# Designing a minibinder for a Bacillus DUF3990 domain-containing protein

Target sequence: MLRAEDVKFDVTIIGFHGTLLEKAKKIIADKKFEFSEYRKDHWLGQGIYFFREDYHQAKAWALTKVKRQKENGAILKTILKVDKSSVLNLDARDDLIFFTEFKKEFVKYCTENKIKLSADPNVFRCTICDELPQEIKVIQRTFPGEGYFNGDLKEIDLVLHGVQVCVRDKSLIDFKQTNICGVVNYIPPIVSKNTKKRRKKRIFSNKE

Starting binder, 68 residues: MRLIEFLRSRGPTSFYEGLVAFLEWIREEGLEDASDEEIARLLKEVAREFGIERSENSLLEMYREQRS

The two are predicted to dock like this:
Amino acid sequence: MLRAEDVKFDVTIIGFHGTLLEKAKKIIADKKFEFSEYRKDHWLGQGIYFFREDYHQAKAWALTKVKRQKENGAILKTILKVDKSSVLNLDARDDLIFFTEFKKEFVKYCTENKIKLSADPNVFRCTICDELPQEIKVIQRTFPGEGYFNGDLKEIDLVLHGVQVCVRDKSLIDFKQTNICGVVNYIPPIVSKNTKKRRKKRIFSNKE
Amino acid sequence: MRLIEFLRSRGPTSFYEGLVAFLEWIREEGLEDASDEEIARLLKEVAREFGIERSENSLLEMYREQRS
């Protein structure tokens, strides 16, 4: 890894995870996150996702689940201490160079072995992330946001984006440092007296 | 030779290296015409060697893409 240095030190990552309240309670009680259901197009591969230092994005994420499931949501806060060399920060040039070289080697390997790779950039990136050496325990990347806080900053060219971390090694999560720090209540929509009775709120799956 | 023994003899370090070894093993054992159920079960063994929890349907979809 091109970014390795002689000196090892821990970095601290404060992460927020938005989910349903009952799931959050179970995570705390069991002292165990379970990985999300496998998806071939997870943003940074398989793992447990947090918004780094961004409570409000985690709350917004919880709210989407609240509305879809008609259940209360919660925000989990965790503090991760991880060796710097185990964090692949795709916002840093040296780490991006490493990732690019890894991708080239992986593609060459697949080509030589007649393995087909997806043309969908999201699936392709997920596959590469999943193939990374297990010594890379956290992947970090800024995602482009059209979020809740982006509006007023555009006129001064300060667009708010979110930072996500994908925790690939769930043993990094210290449950002494993990707690529910917020609850999002489900609020049923107000039904107008003039609304036709047969209308129902439809909740169909969107990608998670 | 059993799939797990073959995998360990090849020493794959990632799932896609395991997939390459699996496709080689299928050909050597003459299992190209095995049922979808058998392929899915075998691929789940490969995924398990790398700590990957994928459904049989997801693994089978990937296999079919390689064969197409």

The target site combines helical residues (Phe106, Tyr109, Cys110, Asn113, Thr127 and Glu131) with loop residues (Tyr38, Lys40 and Lys114 through Leu117). The binder's helix 2 faces the helical part and target Ile115, while its helix 4 and neighboring loops meet the target's loops.

None of these binders was made or tested, so all structures and effects on binding are predictions. Each step applies its edits to the best design so far.

## Helix 2 and the binder's loops

What happens with Glu17 to Gln and Val20 to Ala? The modelled interface improves. Both positions lie in helix 2 and keep their partners: residue 17 rests against target Tyr109, and residue 20 against target Tyr109, Asn113 and Ile115. Removing a charge beside an aromatic ring may help, as may a smaller side chain that lets the helix settle, but their effects cannot be separated. Both edits are carried forward.

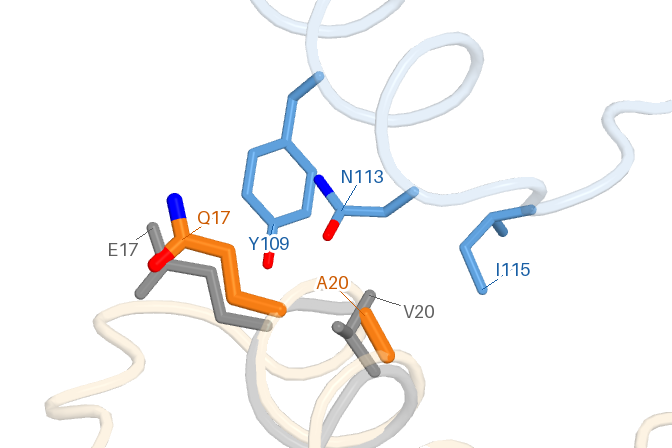
Val20 to Ala and Glu17 to Gln beside target Tyr109, Asn113 and Ile115, with old side chains gray, new ones orange and target residues blue. Each close-up shows one of several predicted models, with close polar atoms joined by dashes; the description keeps to bonds found in a majority of the models.

How do Glu53 to Lys and Ser68 to Ala fare? They are predicted to be harmless but bring no gain, so neither is kept. Loop residue 53 only grazes target Tyr38 with either charge. Terminal residue 68 hydrogen-bonds to target Lys116 through its backbone, which alanine does as readily as serine.

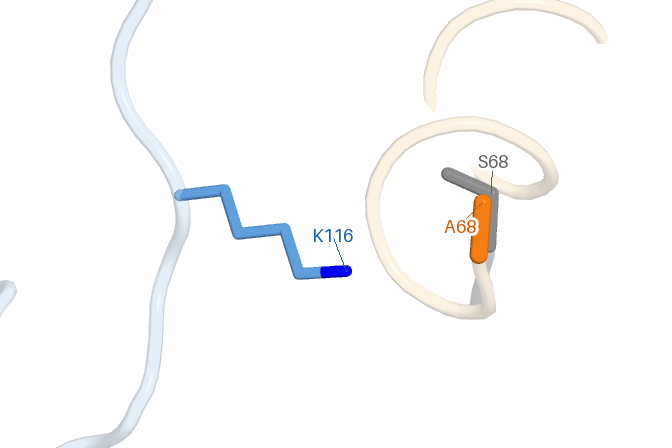
Ser68 to Ala beside target Lys116.

## The hydrophobic patch and helix 4

What follows from Tyr16 to Ala with Glu65 to Arg? Predicted affinity decreases sharply. Tyr16, in helix 2, lies against target Phe106, Ile115, Leu117, Thr127 and Glu131, and its backbone hydrogen-bonds to that glutamate. Glu65, in helix 4, brushes target Lys40 and Lys116. The variant cannot be placed reliably on the target. Alanine may leave the patch uncovered, and arginine may repel the lysines.

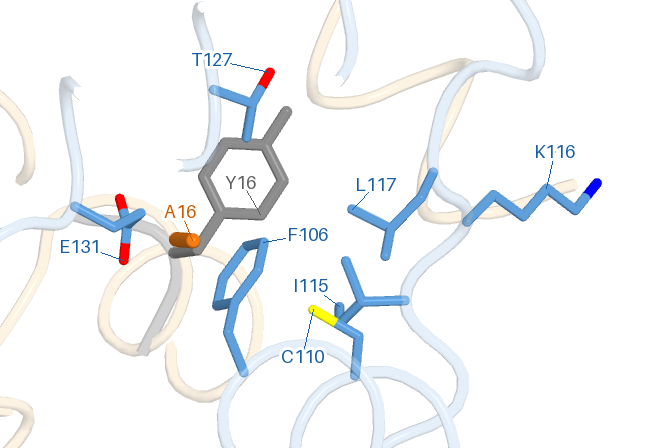
Tyr16 to Ala, overlaid on the earlier pose, with target Phe106, Ile115, Leu117 and Glu131.

Does Tyr16 to Lys with Ser58 to Leu change the picture? This pair is strongly disfavored by the calculation, and its binding position is uncertain. Lysine could in principle pair with target Glu131, but it lacks a flat ring for the hydrophobic neighbors. Ser58, in helix 4, has only slight contact with target Tyr38, which makes position 16 the likelier cause.

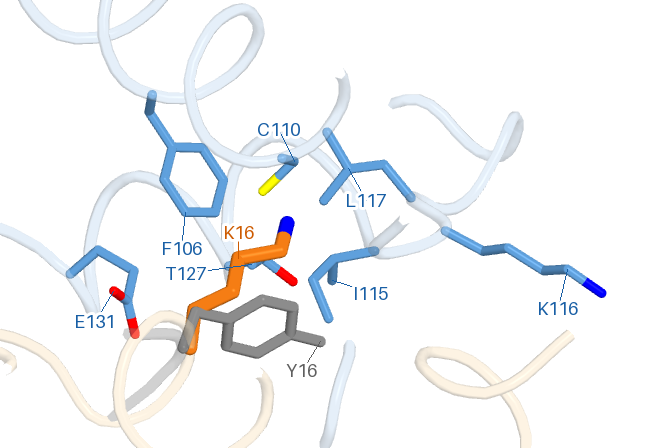
Tyr16 to Lys, overlaid on the earlier pose, near target Phe106, Ile115 and Glu131.

What about Tyr16 to Asp and Glu65 to Leu? The design comes out far behind in the prediction, without a dependable binding mode. Aspartate would bring a short, negative side chain to nonpolar surface and close to target Glu131. Leucine also removes a charge that complements the target's lysines.

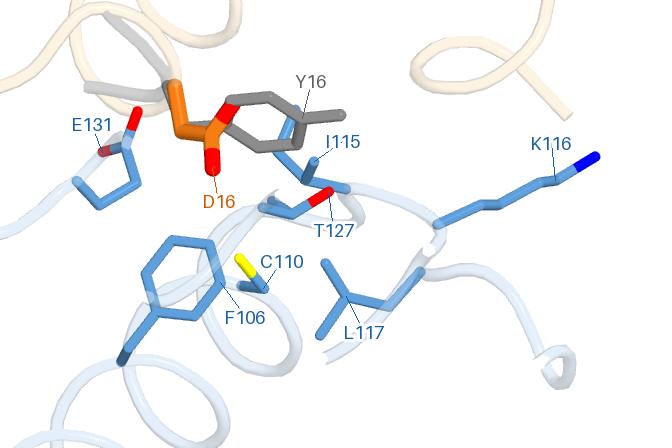
Tyr16 to Asp, overlaid on the earlier pose, near target Phe106, Leu117 and Glu131.

How does helix 4 respond to Glu65 to Lys and Gln66 to Glu? The modelled interface deteriorates severely. Gln66 lies along target Ile115 and Lys116 and hydrogen-bonds to the Lys116 backbone, but the variant has no trustworthy placement. Glutamate lacks glutamine's hydrogen-bond donor, and Lys65 would face like charges; either could matter.

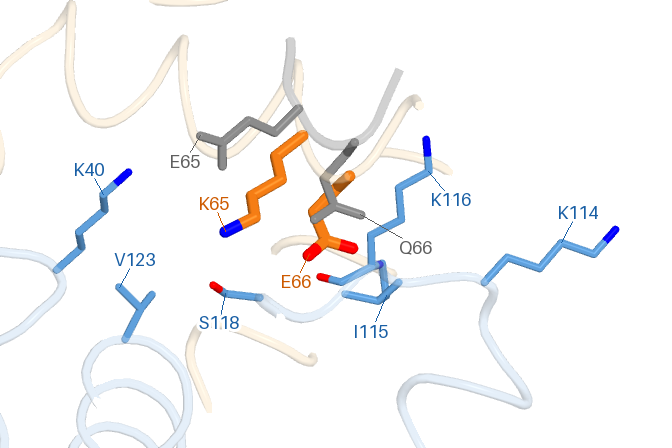
Gln66 to Glu and Glu65 to Lys, overlaid on the earlier pose, with target Lys40, Ile115 and Lys116.

What do Tyr16 to Arg and Ser58 to Val do? They are predicted to be very harmful, leaving the binder's position unresolved. Arginine has a flat end, but that end is charged and probably replaces the ring poorly against target Phe106 and Leu117. Valine, near target Tyr38, is also less suited to a helix than many residues.

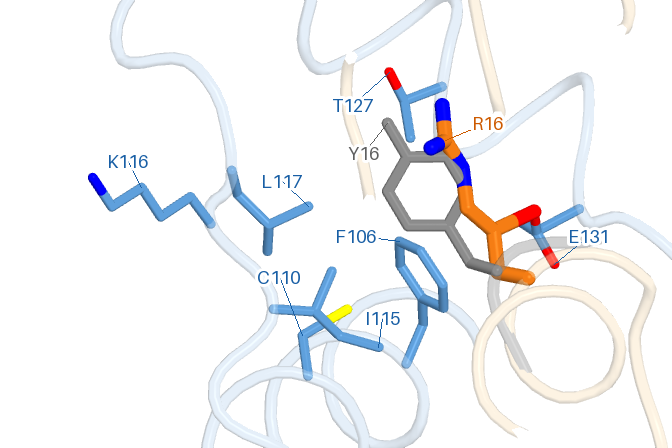
Tyr16 to Arg among target Phe106, Ile115, Leu117 and Glu131.

## Along helix 2 and toward target Tyr38

Where do Ser14 to Lys and Gln17 to Ser lead? Predicted affinity decreases steeply, and no clear binding mode emerges. Ser14, in the loop just before helix 2, hydrogen-bonds to target Glu131. Lysine offers the complementary charge but may be too long for that geometry, while serine at 17 may fall short of target Tyr109.

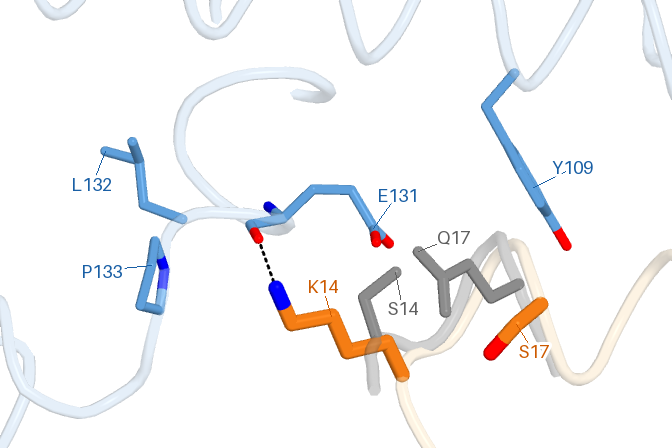
Ser14 to Lys and Gln17 to Ser near target Tyr109 and Glu131.

What is the effect of Tyr16 to Asp with Ala20 to Asn? The calculation heavily disfavors it and finds no reliable placement. Besides losing the ring, the binder gains a larger, polar group where alanine meets target Tyr109, Asn113 and Ile115. Since the other Asp16 variant fares similarly, this says little about asparagine itself.

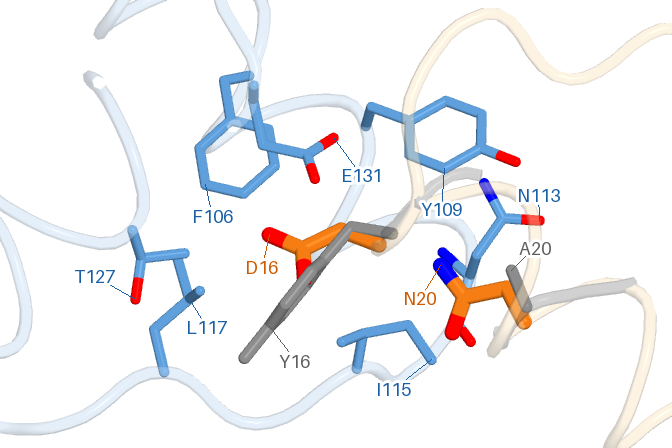
Tyr16 to Asp and Ala20 to Asn, overlaid on the earlier pose, with target Phe106, Tyr109, Ile115 and Glu131.

And Tyr16 to His with Ala20 to Ile? This variant falls far behind in the prediction, with its docking in doubt. Histidine is aromatic, but smaller and more polar than tyrosine, so it may cover the patch poorly. Isoleucine could also crowd target Tyr109 and Asn113.

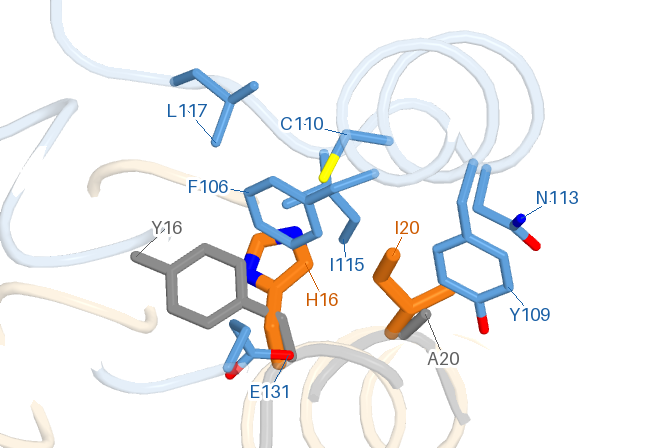
Tyr16 to His and Ala20 to Ile, overlaid on the earlier pose, with target Phe106, Tyr109, Asn113 and Ile115.

What comes of Leu23 to Arg and Arg54 to Glu? The modelled interface deteriorates badly, and the binder cannot be positioned with confidence. Leu23, in helix 2, skims target Ile115, while loop residue Arg54 leans on target Tyr38. Arg23 would put a charge beside nonpolar surface, and Glu54 gives up a positive group suited to an aromatic ring.

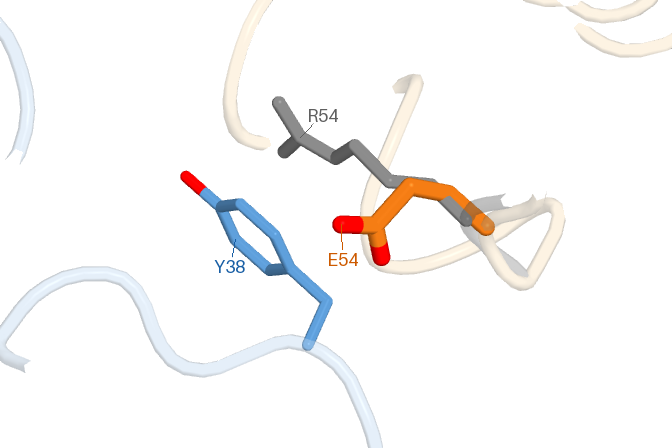
Arg54 to Glu, overlaid on the earlier pose, beside target Tyr38.

How do Leu23 to Gln and Glu65 to Arg compare? The pair is predicted to be very harmful, again with no settled placement. Both original residues touch the target only lightly, so their contacts hardly explain so large a loss. Leu23 may support the binder's fold, or Arg65 may repel target Lys40 and Lys116.

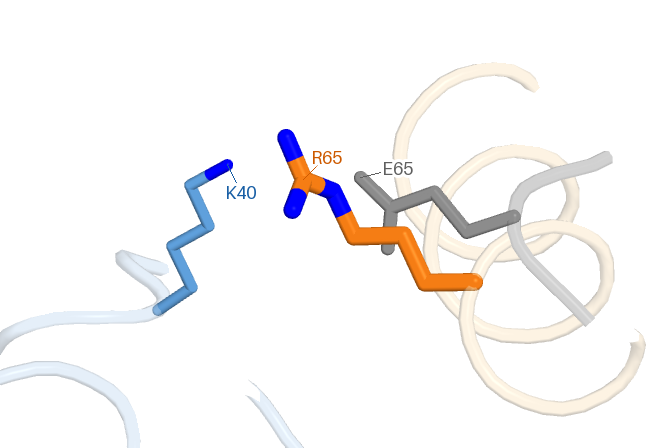
Glu65 to Arg, overlaid on the earlier pose, near target Lys40.

## The binder's body and the interface rim

What happens with Ser35 to Pro and Tyr63 to Trp? Predicted affinity increases. Neither loop position 35 nor helix 4 position 63 contacts the target steadily, before or after. Elsewhere, the binder's Phe15 gains a backbone hydrogen bond to target Glu131 and its Glu65 forms a salt bridge with target Lys40, while its Ala20 loses contact with target Ile115. A stiffer loop or altered internal packing might shift the binder, though neither edit is isolated. Both are carried forward.

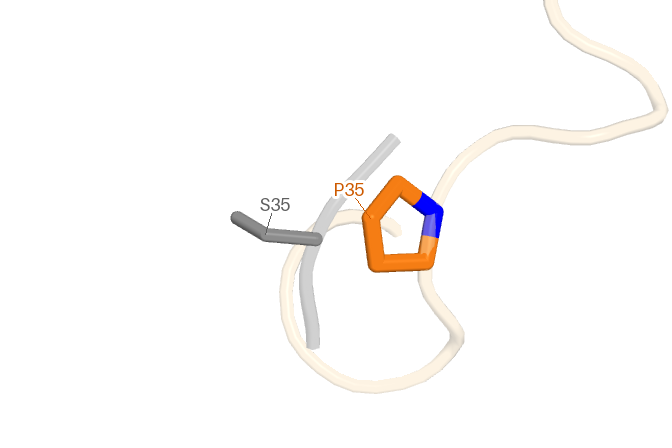
Ser35 to Pro, with no target residue close enough to draw.

What do Glu28 to Arg and Lys44 to Leu contribute? Predicted affinity is essentially unchanged, and they are not kept. These positions, in helices 2 and 3, have no steady target contact in either form. The binder's Leu23 now rests against target Ile115, without evident benefit.

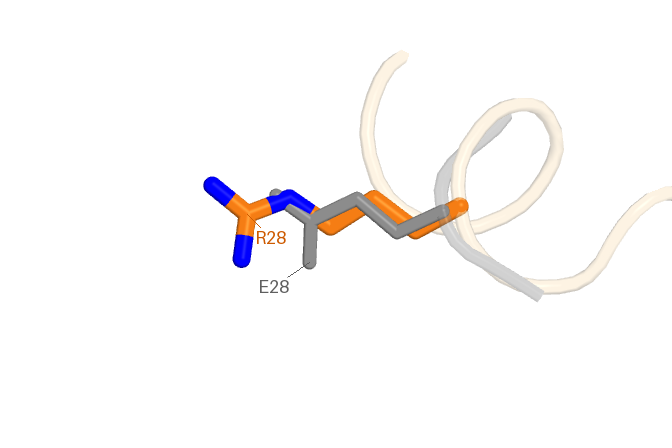
Glu28 to Arg, with no target residue in drawing range.

What if Lys44 to Leu is paired with Glu53 to Lys? The design comes out level in the prediction, so the best design so far stands. Residue 44 stays clear of the target, residue 53 still grazes target Tyr38, and the binder's Leu23 again meets target Ile115.

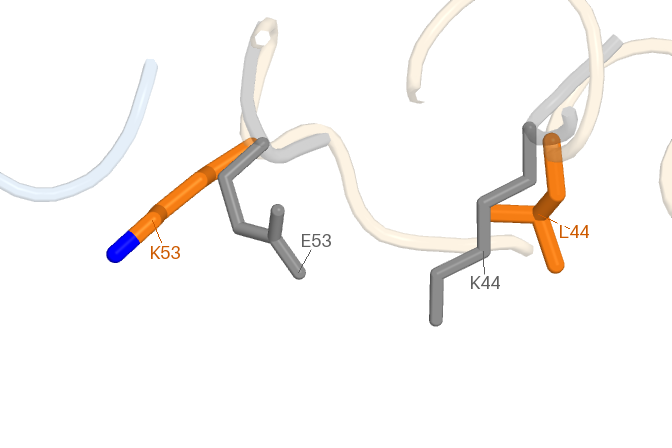
Glu53 to Lys and Lys44 to Leu, with no target residue near enough to show.

## The target's tyrosines

How do Gln17 to Met and Arg54 to Ile fare? They are strongly disfavored by the calculation. Met17 still lies against target Tyr109, and the binder's Ala20 regains target Ile115. Ile54 keeps contact with target Tyr38 but loses the hydrogen bond arginine makes in the best design so far. That loss is a plausible cause, though methionine may contribute.

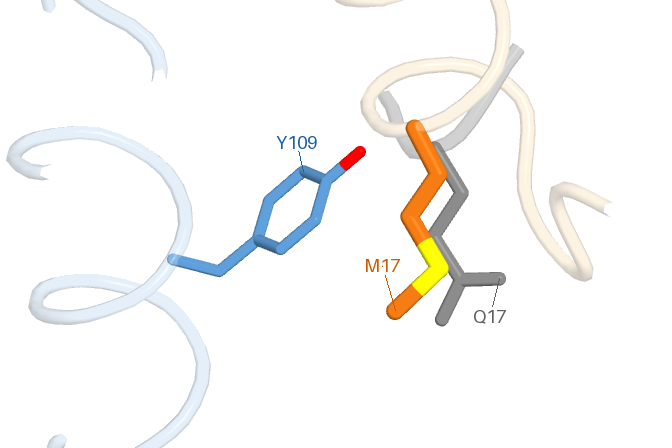
Gln17 to Met beside target Tyr109.

What results from Gln17 to Glu with Ser68 to Arg? The modelled interface deteriorates. Residue 17 still meets target Tyr109 and residue 68 keeps its backbone bond to target Lys116, so the contacts offer no explanation. Restoring the charge at 17 may be costly, as the first step suggests, or Arg68 may repel the target's lysine.

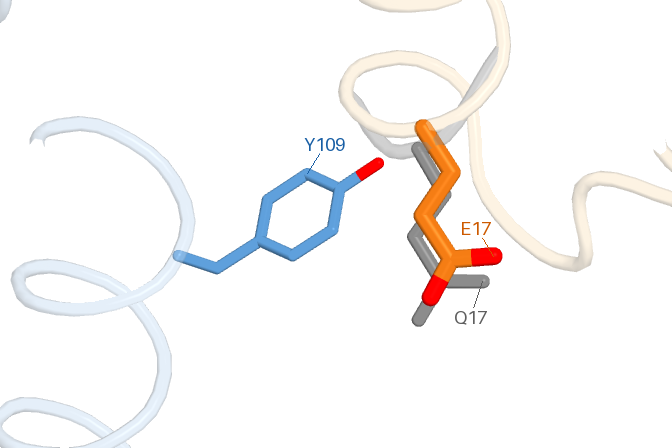
Gln17 to Glu beside target Tyr109.

## What this target wants

The best design overall carries Glu17 to Gln, Val20 to Ala, Ser35 to Pro and Tyr63 to Trp. It comes out ahead of the start in the prediction, with a confidently modelled interface.

Final sequence: MRLIEFLRSRGPTSFYQGLAAFLEWIREEGLEDAPDEEIARLLKEVAREFGIERSENSLLEMWREQRS

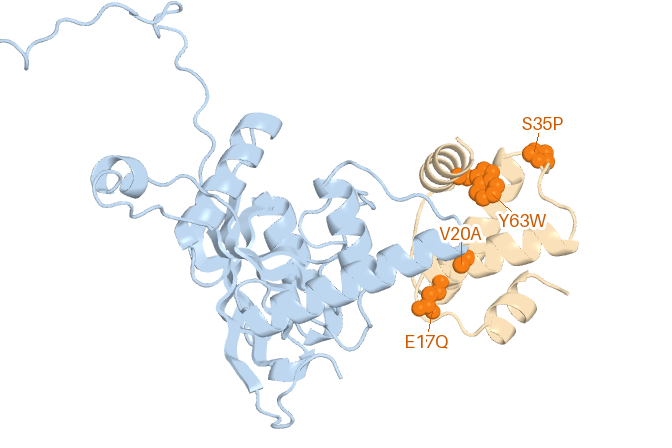
The final complex, with the target pale blue, the binder pale orange and side chains that differ from the start as orange spheres.

The predictions favor a large aromatic at binder position 16, with tyrosine covering the patch around target Phe106, Ile115 and Leu117. Around it, they favor hydrophobic Leu19 and Leu23 near target Ile115, neutral Gln17 and small Ala20 against target Tyr109, and Ser14 with the backbone of residues 15 and 16 bonding to target Glu131.

At the target's loops, they favor binder Arg54 against Tyr38, acidic binder residues 61 and 65 facing Lys40, and the amide of binder Gln66 at the Lys116 backbone. Binder position 68 works through its backbone and accepts serine or alanine. Binder Pro35 and Trp63 appear to help indirectly as a pair, while positions 28, 44 and 53 tolerate the substitutions tried.

The predictions argue against small or charged residues at 16, positive charges facing the target's lysines, and loss of hydrogen bonding at 14, 54 or 66. Because every edit comes with a partner, these preferences for individual positions remain inferences.